Side-chain replacements in a nanobody against a YfiR family protein

The target is a YfiR family protein from Methylibium sp., possibly a single domain of it: MELRCPSRRAVLRALVQAALAGWLTVAAVGPAVAATLEASVKAAYLYKFTGFVEWPPRAFAATDAPIIIGVVDAPEVLAELTPVLAGRSVHGRPLRARRVMPGETLEGVHMLYVPAPDGLPSAWLASARALPLLLVTDQPGGLASGGMLNFLLHEGRVRFEASPPAAERAGIRLSARLLAVAERVVP

The starting nanobody, numbered sequentially along its chain, is: QVQLVESGGGLVQAGGSLRLSCAASGASYYLLYMTWFRQAPGKEREFVAAVDLFDGSTTYLPSVKGRFTISRDNAKNTVYLQMSSLKPEDTAVYYCGGNYGGSYDPGRGNYYWGQGTQVTVSS

Modelled complex:
């Protein structure tokens, strides 16, 4: 009688193979897919914001000048913006996205996505706030750091908060509809 | 990964009503549109209704406007299609769709589909 049960090695090998297969499947798919999806959602939100805000006419060089979305240090969001913006217009203006390096001249940029403003030169961020430029941040306390809109997570969902006073100081009007969908509005 | 699961289909008499549900899970909470499409045998998939999840606005196929209502329950991540005054020509497989783009058109960007639920309207 084979009293040594189908050996603990055979059982352990089966369990290890199953665990490795499950682990490899999870590791290969989960984190990369989640990061890409979050970037896609933020890109779509940046696009949506353009339809819910008003820039002063002085922000544009011509009646048909494009709305420029500058992206600081967020290559995944920039990459997702390309398909989102393709062939679209807001108020008769085509939309374009480009990378912006810290310290760069911001003339002609209408929205600036700055995910981590606290890590950037304060003088340069002050220059951004002096322009008719919608500053969108993506960190805790981003509105206090000068953001007009700031992404946040609420129950695992990408949401945003808004500062109408910060936008007003830049000459940008946040629509009532935008404020109605915001998670939080700072008076 | 977004998963969409439809339910609520079935057999109903002409003039009757059904409510379809589409439960979204996974990273679904960032979708900008949720939609209903339908496909009758031998025909192309046809747009029925959409809700813009950013501001709640809705769009309908003209032939169902006034009879069908799309709505959402944010707390449950679920979109409904309330169908009333059903006609035999509404018979189809109904598909829930979703995407992150600025349009409900499936030809644009990443689109997610449910498995479909059969709706049969007998005369």
């Amino acid at each position: 009688m084979e009293l040594r049960c189908p050996s603990r090695r055979a059982v352990l090998r089966a369990l290890v193979q199953a665990a490795l297969a499950g682990w490899l499947t999870v590791a290969a798919v989960g984190p990369a897919v989640a990061a890409t999806l979050e970037a896609s959602v933020k890109a779509a939100y940046l696009y949506k914001f353009t339809g819910f805000v008003e820039w002063p006419p002085r922000a544009f060089a011509a009646t048909d000048a494009p709305i420029i979305i500058g992206v600081v240090d967020a290559p995944e969001v920039l990459a997702e913006l390309t398909p989102v913006l393709a062939g679209r217009s807001v108020h008769g203006r085509p939309l374009r996205a480009r990378r912006v390096m810290p310290g760069e001249t911001l003339e002609g940029v209408h929205m600036l996505y700055v995910p981590a403003p606290d890590g950037l030169p304060s003088a340069w961020l002050a220059s951004a706030r002096a322009l008719p430029l919608l500053l969108v941040t993506d960190q805790p306390g981003g509105l206090a750091s000068g953001g007009m809109l700031n992404f946040l997570l609420h129950e695992g969902r990408v949401r945003f908060e808004a500062s109408p006073p910060a936008a007003e100081r830049a000459g940008i009007r946040l629509s009532a509809r935008l404020l109605a969908v915001a998670e939080r509005v700072v008076p | 990964q977004v998963q969409l699961v439809e339910s609520g289909g079935g057999l109903v008499q002409a003039g009757g009503s059904l409510r379809l549900s589409c439960a979204a899970s996974g990273a679904s909470y960032y979708l900008l549109y949720m939609t209903w499409f339908r496909q009758a045998p031998g025909k192309e998939r046809e747009f029925v209704a959409a809700v813009d999840l950013f501001d709640g606005s809705t769009t309908y196929l003209p032939s169902v406007k006034g009879r069908f209502t799309i709505s959402r329950d944010n707390a449950k991540n679920t979109v409904y299609l309330q169908m009333s005054s059903l006609k035999p020509e509404d018979t189809a497989v109904y598909y829930c769709g979703g995407n992150y783009g600025g349009s409900y058109d499936p030809g644009r960007g990443n689109y997610y589909w449910g498995q479909g639920t059969q709706v049969t309207v007998s005369s």

Every structure and every change in binding described here is a computational prediction, unconfirmed by measurement.

We begin with Ala27Ile + Tyr100Leu + Arg108Asp. Ala27 in CDR1 rests against the target's Leu37, and Tyr100 in CDR3 against its Leu37 and Val41. Arg108, also in CDR3, hydrogen-bonds to the target backbone at Ala86, near the like charge of target Arg88. Predicted binding is about unchanged, so the starting design remains the incumbent, the best so far. The variant cannot be placed reliably, and its replacements could be individually neutral or could offset one another.

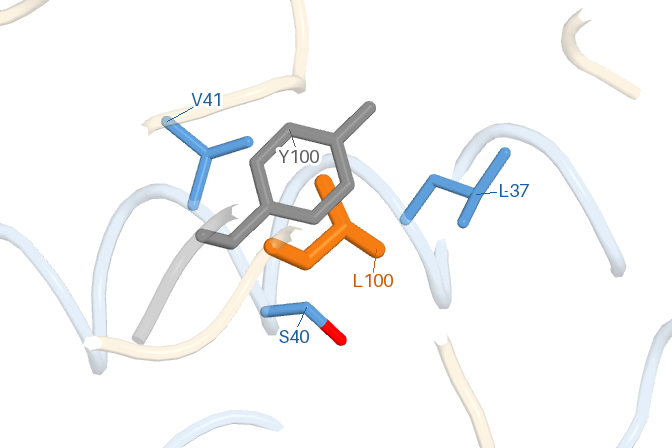
Tyr100Leu near target Leu37, Ser40 and Val41, with the old side chain gray, the new one orange and the target's residues blue. Throughout, dashed lines are the polar contacts of just the one model drawn; the discussion ignores those that don't recur across predictions.

Phe54Trp alters a CDR2 residue nestled among the target's Tyr45, Lys48, Phe49, Phe52, Phe160, Leu178 and Val181. The replacement is predicted to diminish binding, and Phe54 stays. No dependable pose emerges, but this largely hydrophobic pocket may suit a phenyl ring and lack room for an indole.

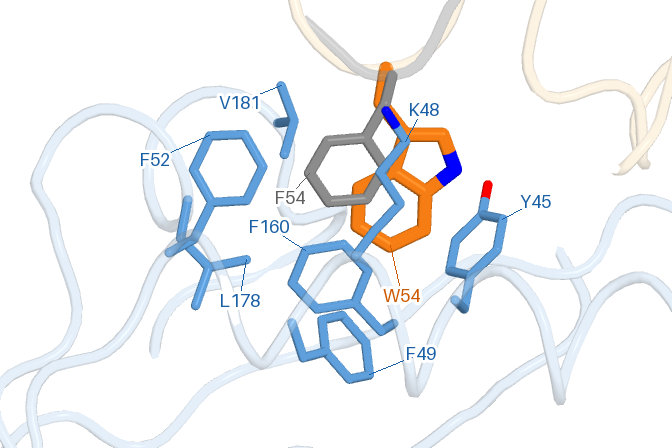
Phe54Trp laid onto the earlier pose, among target residues including Tyr45, Phe49, Phe52 and Phe160.

Tyr29Thr replaces a CDR1 ring that lies against the target's Gly156 and Arg157. This is expected to help, and the variant becomes the incumbent. Thr29 keeps contact with Arg157 and hydrogen-bonds to the Gly156 backbone. The pose shifts, adding hydrogen bonds from the binder's Gly102 backbone to target Arg88 and from its Arg108 to the target backbone at Pro83. Removing the ring may let the whole nanobody settle more favorably.

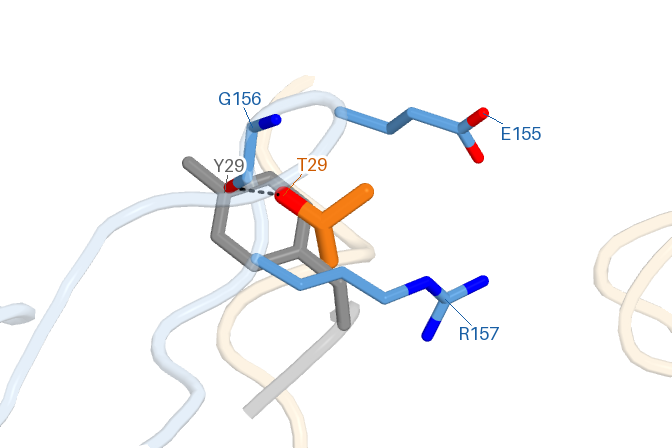
Tyr29Thr beside target Glu155, Gly156 and Arg157.

Next comes Tyr33Ala, at a CDR1 residue that hydrogen-bonds to the target's Lys48. Predicted binding is much weaker, and the tyrosine is retained. The model offers no trustworthy pose. Alanine gives up both the hydroxyl and the ring, which probably matters when nothing is added to compensate.

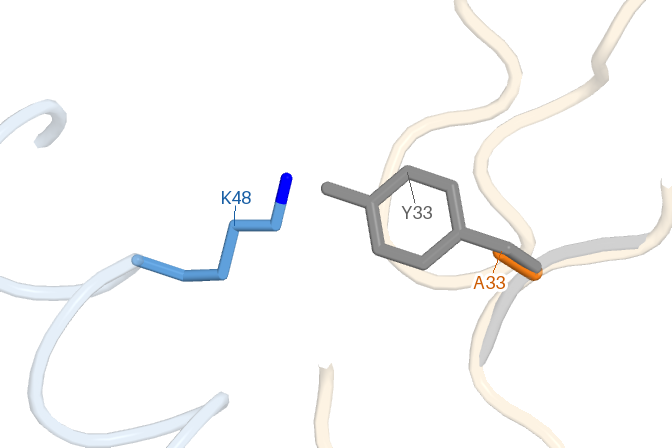
Tyr33Ala laid onto the earlier pose, near target Lys48.

Asp52Trp changes the CDR2 residue that forms a salt bridge with the same target lysine. It is expected to hurt badly, so Asp52 stays. Although the variant's placement is uncertain, the likely problem is that a bulky, neutral ring leaves the charge of Lys48 without its partner.

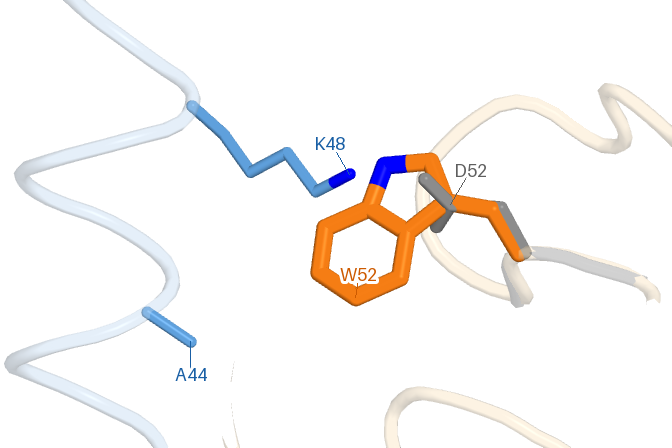
Asp52Trp laid onto the earlier pose, near target Ala44 and Lys48.

With Thr29Gln we return to the threonine that contacts target Arg157 and bonds to the Gly156 backbone. Predicted binding hardly moves, and the incumbent keeps Thr29. In a shifted pose, Gln29 still lies against Arg157 but lacks the hydrogen bond. That bond therefore seems dispensable, and the earlier gain may owe more to losing the tyrosine ring.

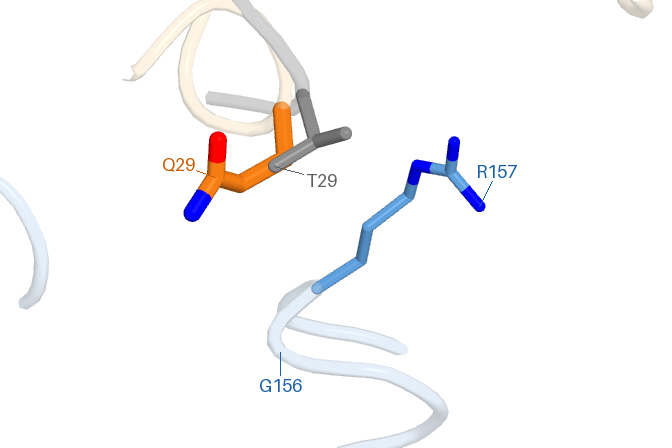
Thr29Gln near target Gly156 and Arg157, with the old binder laid onto the new pose.

Tyr30Trp enlarges a CDR1 residue that now covers the target's Leu37, Glu38, Val41 and Val158. The replacement is predicted to make little difference and is not carried forward. Trp30 holds those contacts and also reaches target Leu153 as the pose adjusts. This patch apparently accepts either aromatic ring, and touching more of it brings no evident benefit.

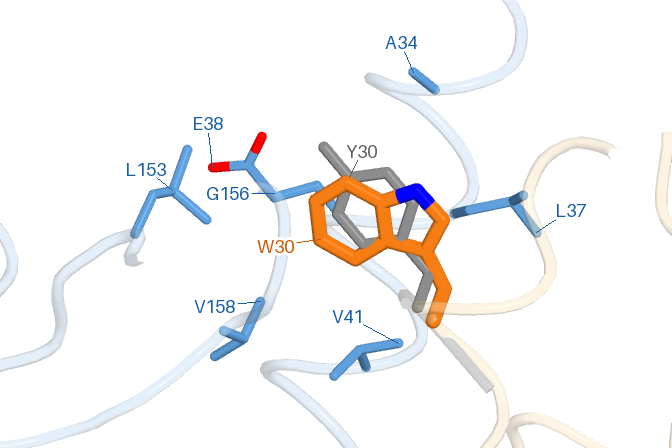
Tyr30Trp among target residues including Leu37, Glu38, Val41, Leu153 and Val158.

Tyr100His concerns the CDR3 tyrosine, which in the incumbent leans on target Leu37 and Ser40. It is predicted to boost binding, giving a new incumbent with Thr29 and His100. The histidine stays against Leu37, the pose moves, and the backbone of residue 100 hydrogen-bonds to Ser40. Since that bond does not use the imidazole, the advantage may simply be a smaller side chain beside the target helix.

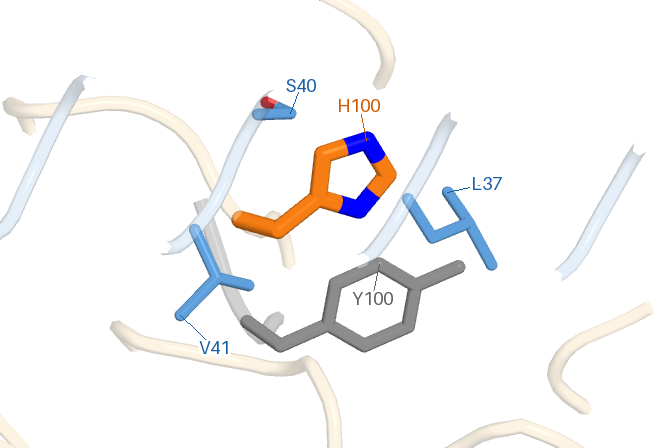
Tyr100His beside target Leu37, Ser40 and Val41.

Now consider Tyr30Trp + His100Leu + Gly107Leu. Tyr30 contacts the target's Leu37, Glu38 and Val41, His100 has the contacts just described, and Gly107 in CDR3 has no consistent partner. Predicted binding is far weaker, with no reliable pose, and the incumbent stands. Tyr30Trp alone was tolerated earlier, and losing a glycine can restrict a loop's shape, but this variant cannot assign the blame.

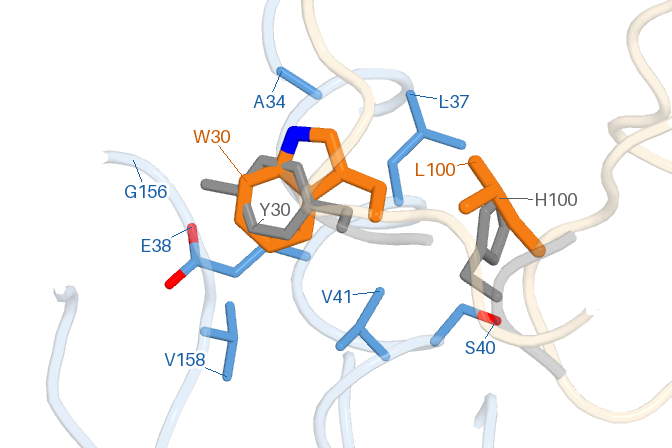
Tyr30Trp and His100Leu near target Leu37, Glu38, Ser40 and Val41.

Thr29Arg + Tyr33Glu + Leu53Trp spans CDR1 and CDR2. Thr29 sits against target Gly156 and Arg157, bonding to the glycine's backbone. Tyr33 bonds to target Lys48, and Leu53 makes no lasting contact. Together the replacements are predicted to boost binding greatly, and all three enter the incumbent.

Arg29 preserves the threonine's contacts, while Glu33, despite its charge, finds no steady partner. Trp53 lies across the target's Ala44, Tyr45 and Lys48. In the shifted pose, the binder's Leu32 leaves Ala44 and Tyr45, and its Arg108 loses a bond to the target backbone at Ala86. The indole may compensate for losing Tyr33 beside Lys48, though this variant alone cannot apportion the credit.

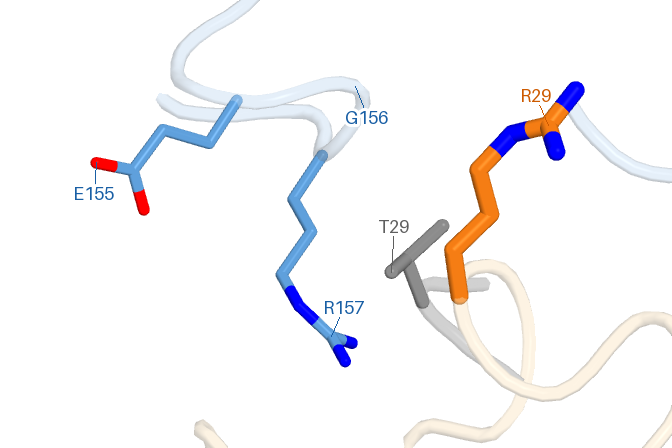
Thr29Arg beside target Glu155, Gly156 and Arg157.

Trp53Leu reverses just one of those replacements, removing the indole from target Ala44, Tyr45 and Lys48. The reversal is expected to hurt severely, and Trp53 stays. Leu53 again has no stable contact, and the binder's Leu32 returns to Tyr45 as the pose shifts. This isolates tryptophan as a major contributor in this background, probably because its broad face covers helix surface that leucine cannot reach.

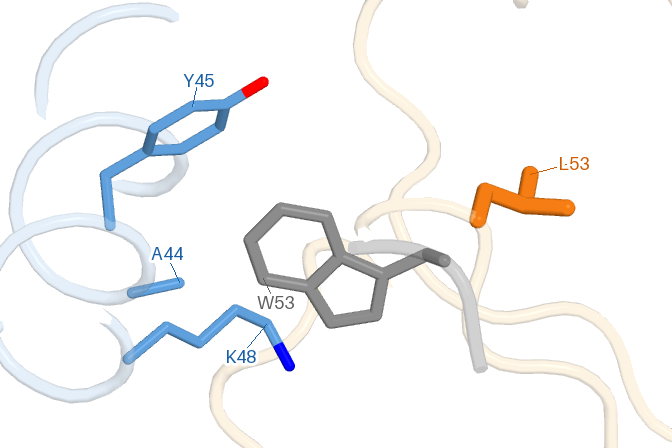
Trp53Leu near target Ala44, Tyr45 and Lys48.

In Tyr30Ser + Asp52Tyr + Gly102Glu, the outgoing residues are the tyrosine on target Leu37, Glu38 and Val41, the aspartate paired with target Lys48, and a CDR3 glycine that only grazes target Arg88. The combination is predicted to diminish binding sharply and is set aside. No convincing pose is found. Losing the salt bridge would fit the Asp52Trp result, but the missing ring at position 30 or the new glutamate could also be responsible.

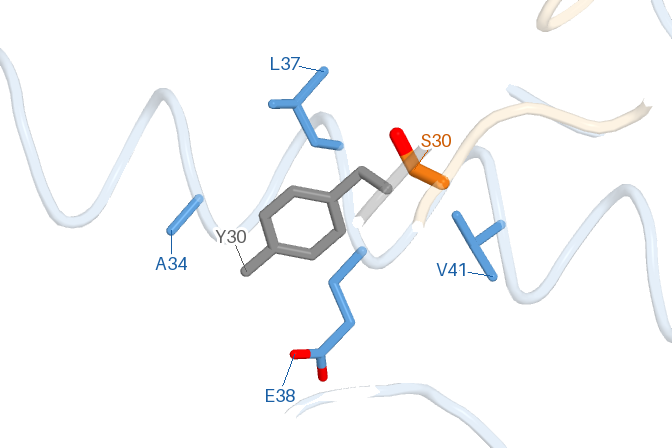
Tyr30Ser laid onto the earlier pose, near target Ala34, Leu37, Glu38 and Val41.

His100Leu is now tried alone, with the incumbent's histidine touching only target Leu37. Predicted binding is much the same, and His100 is kept. Leu100 also contacts Leu37. With a shift in pose, the binder's Gly102 backbone bonds to target Ser40, while its Arg29 loses its packing against target Arg157. Moderate size thus seems more important at position 100 than histidine's particular chemistry.

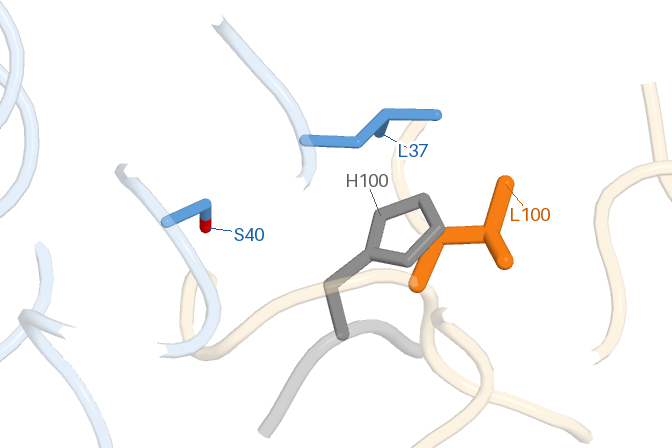
His100Leu beside target Leu37 and Ser40.

Arg29Trp replaces the arginine that lies along target Gly156 and Arg157 and bonds to the Gly156 backbone. It is expected to hurt considerably, so Arg29 remains. Trp29 only brushes Arg157, and the pose changes. The binder's Tyr30 leaves target Leu37, Glu38 and Val41 for Arg157, while its Leu31 meets Val41. As with tyrosine, a bulky ring seems to fit poorly here, in this case dislodging its neighbor too.

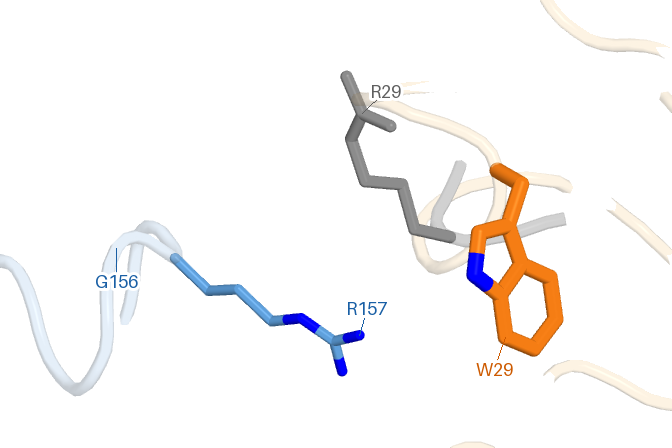
Arg29Trp near target Gly156 and Arg157.

Trp53Ile puts a β-branched side chain in place of the indole on target Ala44, Tyr45 and Lys48. Predicted binding is far weaker, and the incumbent is unchanged. There is no reliable pose to inspect, but the agreement with leucine suggests that hydrophobicity alone is insufficient without the ring's reach.

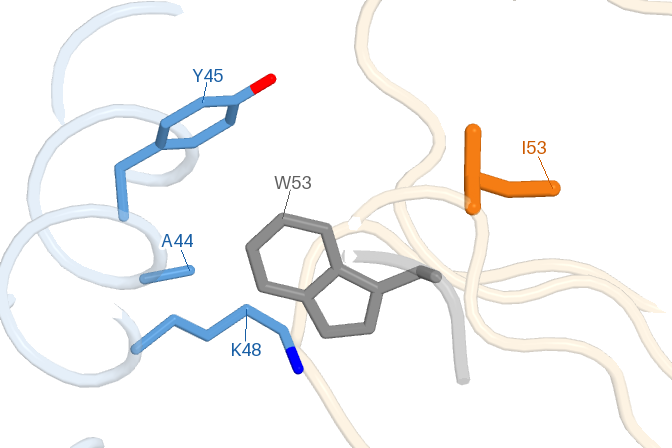
Trp53Ile near target Ala44, Tyr45 and Lys48.

The best design overall is the start with Tyr29Arg + Tyr33Glu + Leu53Trp + Tyr100His. Its predicted binding is far stronger than the starting design's, and its interface is modelled with moderate confidence.

Its sequence is: QVQLVESGGGLVQAGGSLRLSCAASGASRYLLEMTWFRQAPGKEREFVAAVDWFDGSTTYLPSVKGRFTISRDNAKNTVYLQMSSLKPEDTAVYYCGGNHGGSYDPGRGNYYWGQGTQVTVSS

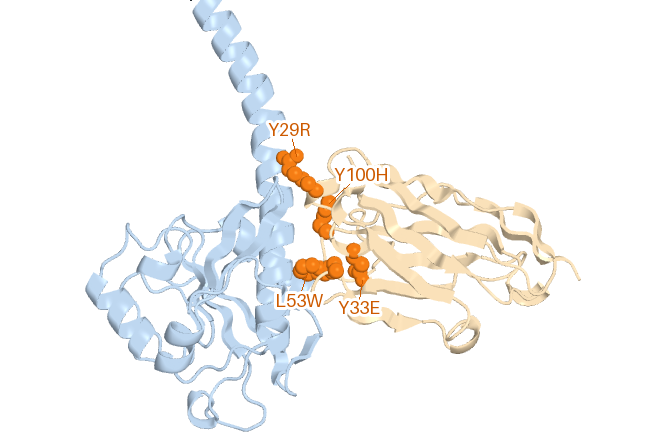
The whole final complex, with the target pale blue, the binder pale orange and the side chains that differ from the start as orange spheres.

For this target, the predictions favor an interface centered on CDR2. Asp52 supplies a negative charge for target Lys48, Trp53 spreads a broad ring over target Ala44, Tyr45 and Lys48, and Phe54 fills the neighboring aromatic pocket. Asp55 pairs with target Arg177, though it was never varied. Nor were the binder's framework residues Asn74 and Asn77, which bond to target Arg157, or its Ser103, which bonds to target Arg88.

Around this core, the predictions favor a polar, non-aromatic residue at binder position 29 beside target Gly156 and Arg157. Tyrosine or tryptophan suits position 30, over target Leu37 and Val41, and a medium-sized histidine or leucine suits position 100. They disfavor bulky rings at 29 and 52, leucine or isoleucine at 53, and tryptophan at 54. Trimming Tyr33 to alanine is also unfavorable, and its replacement by glutamate is supported only in company with Arg29 and Trp53.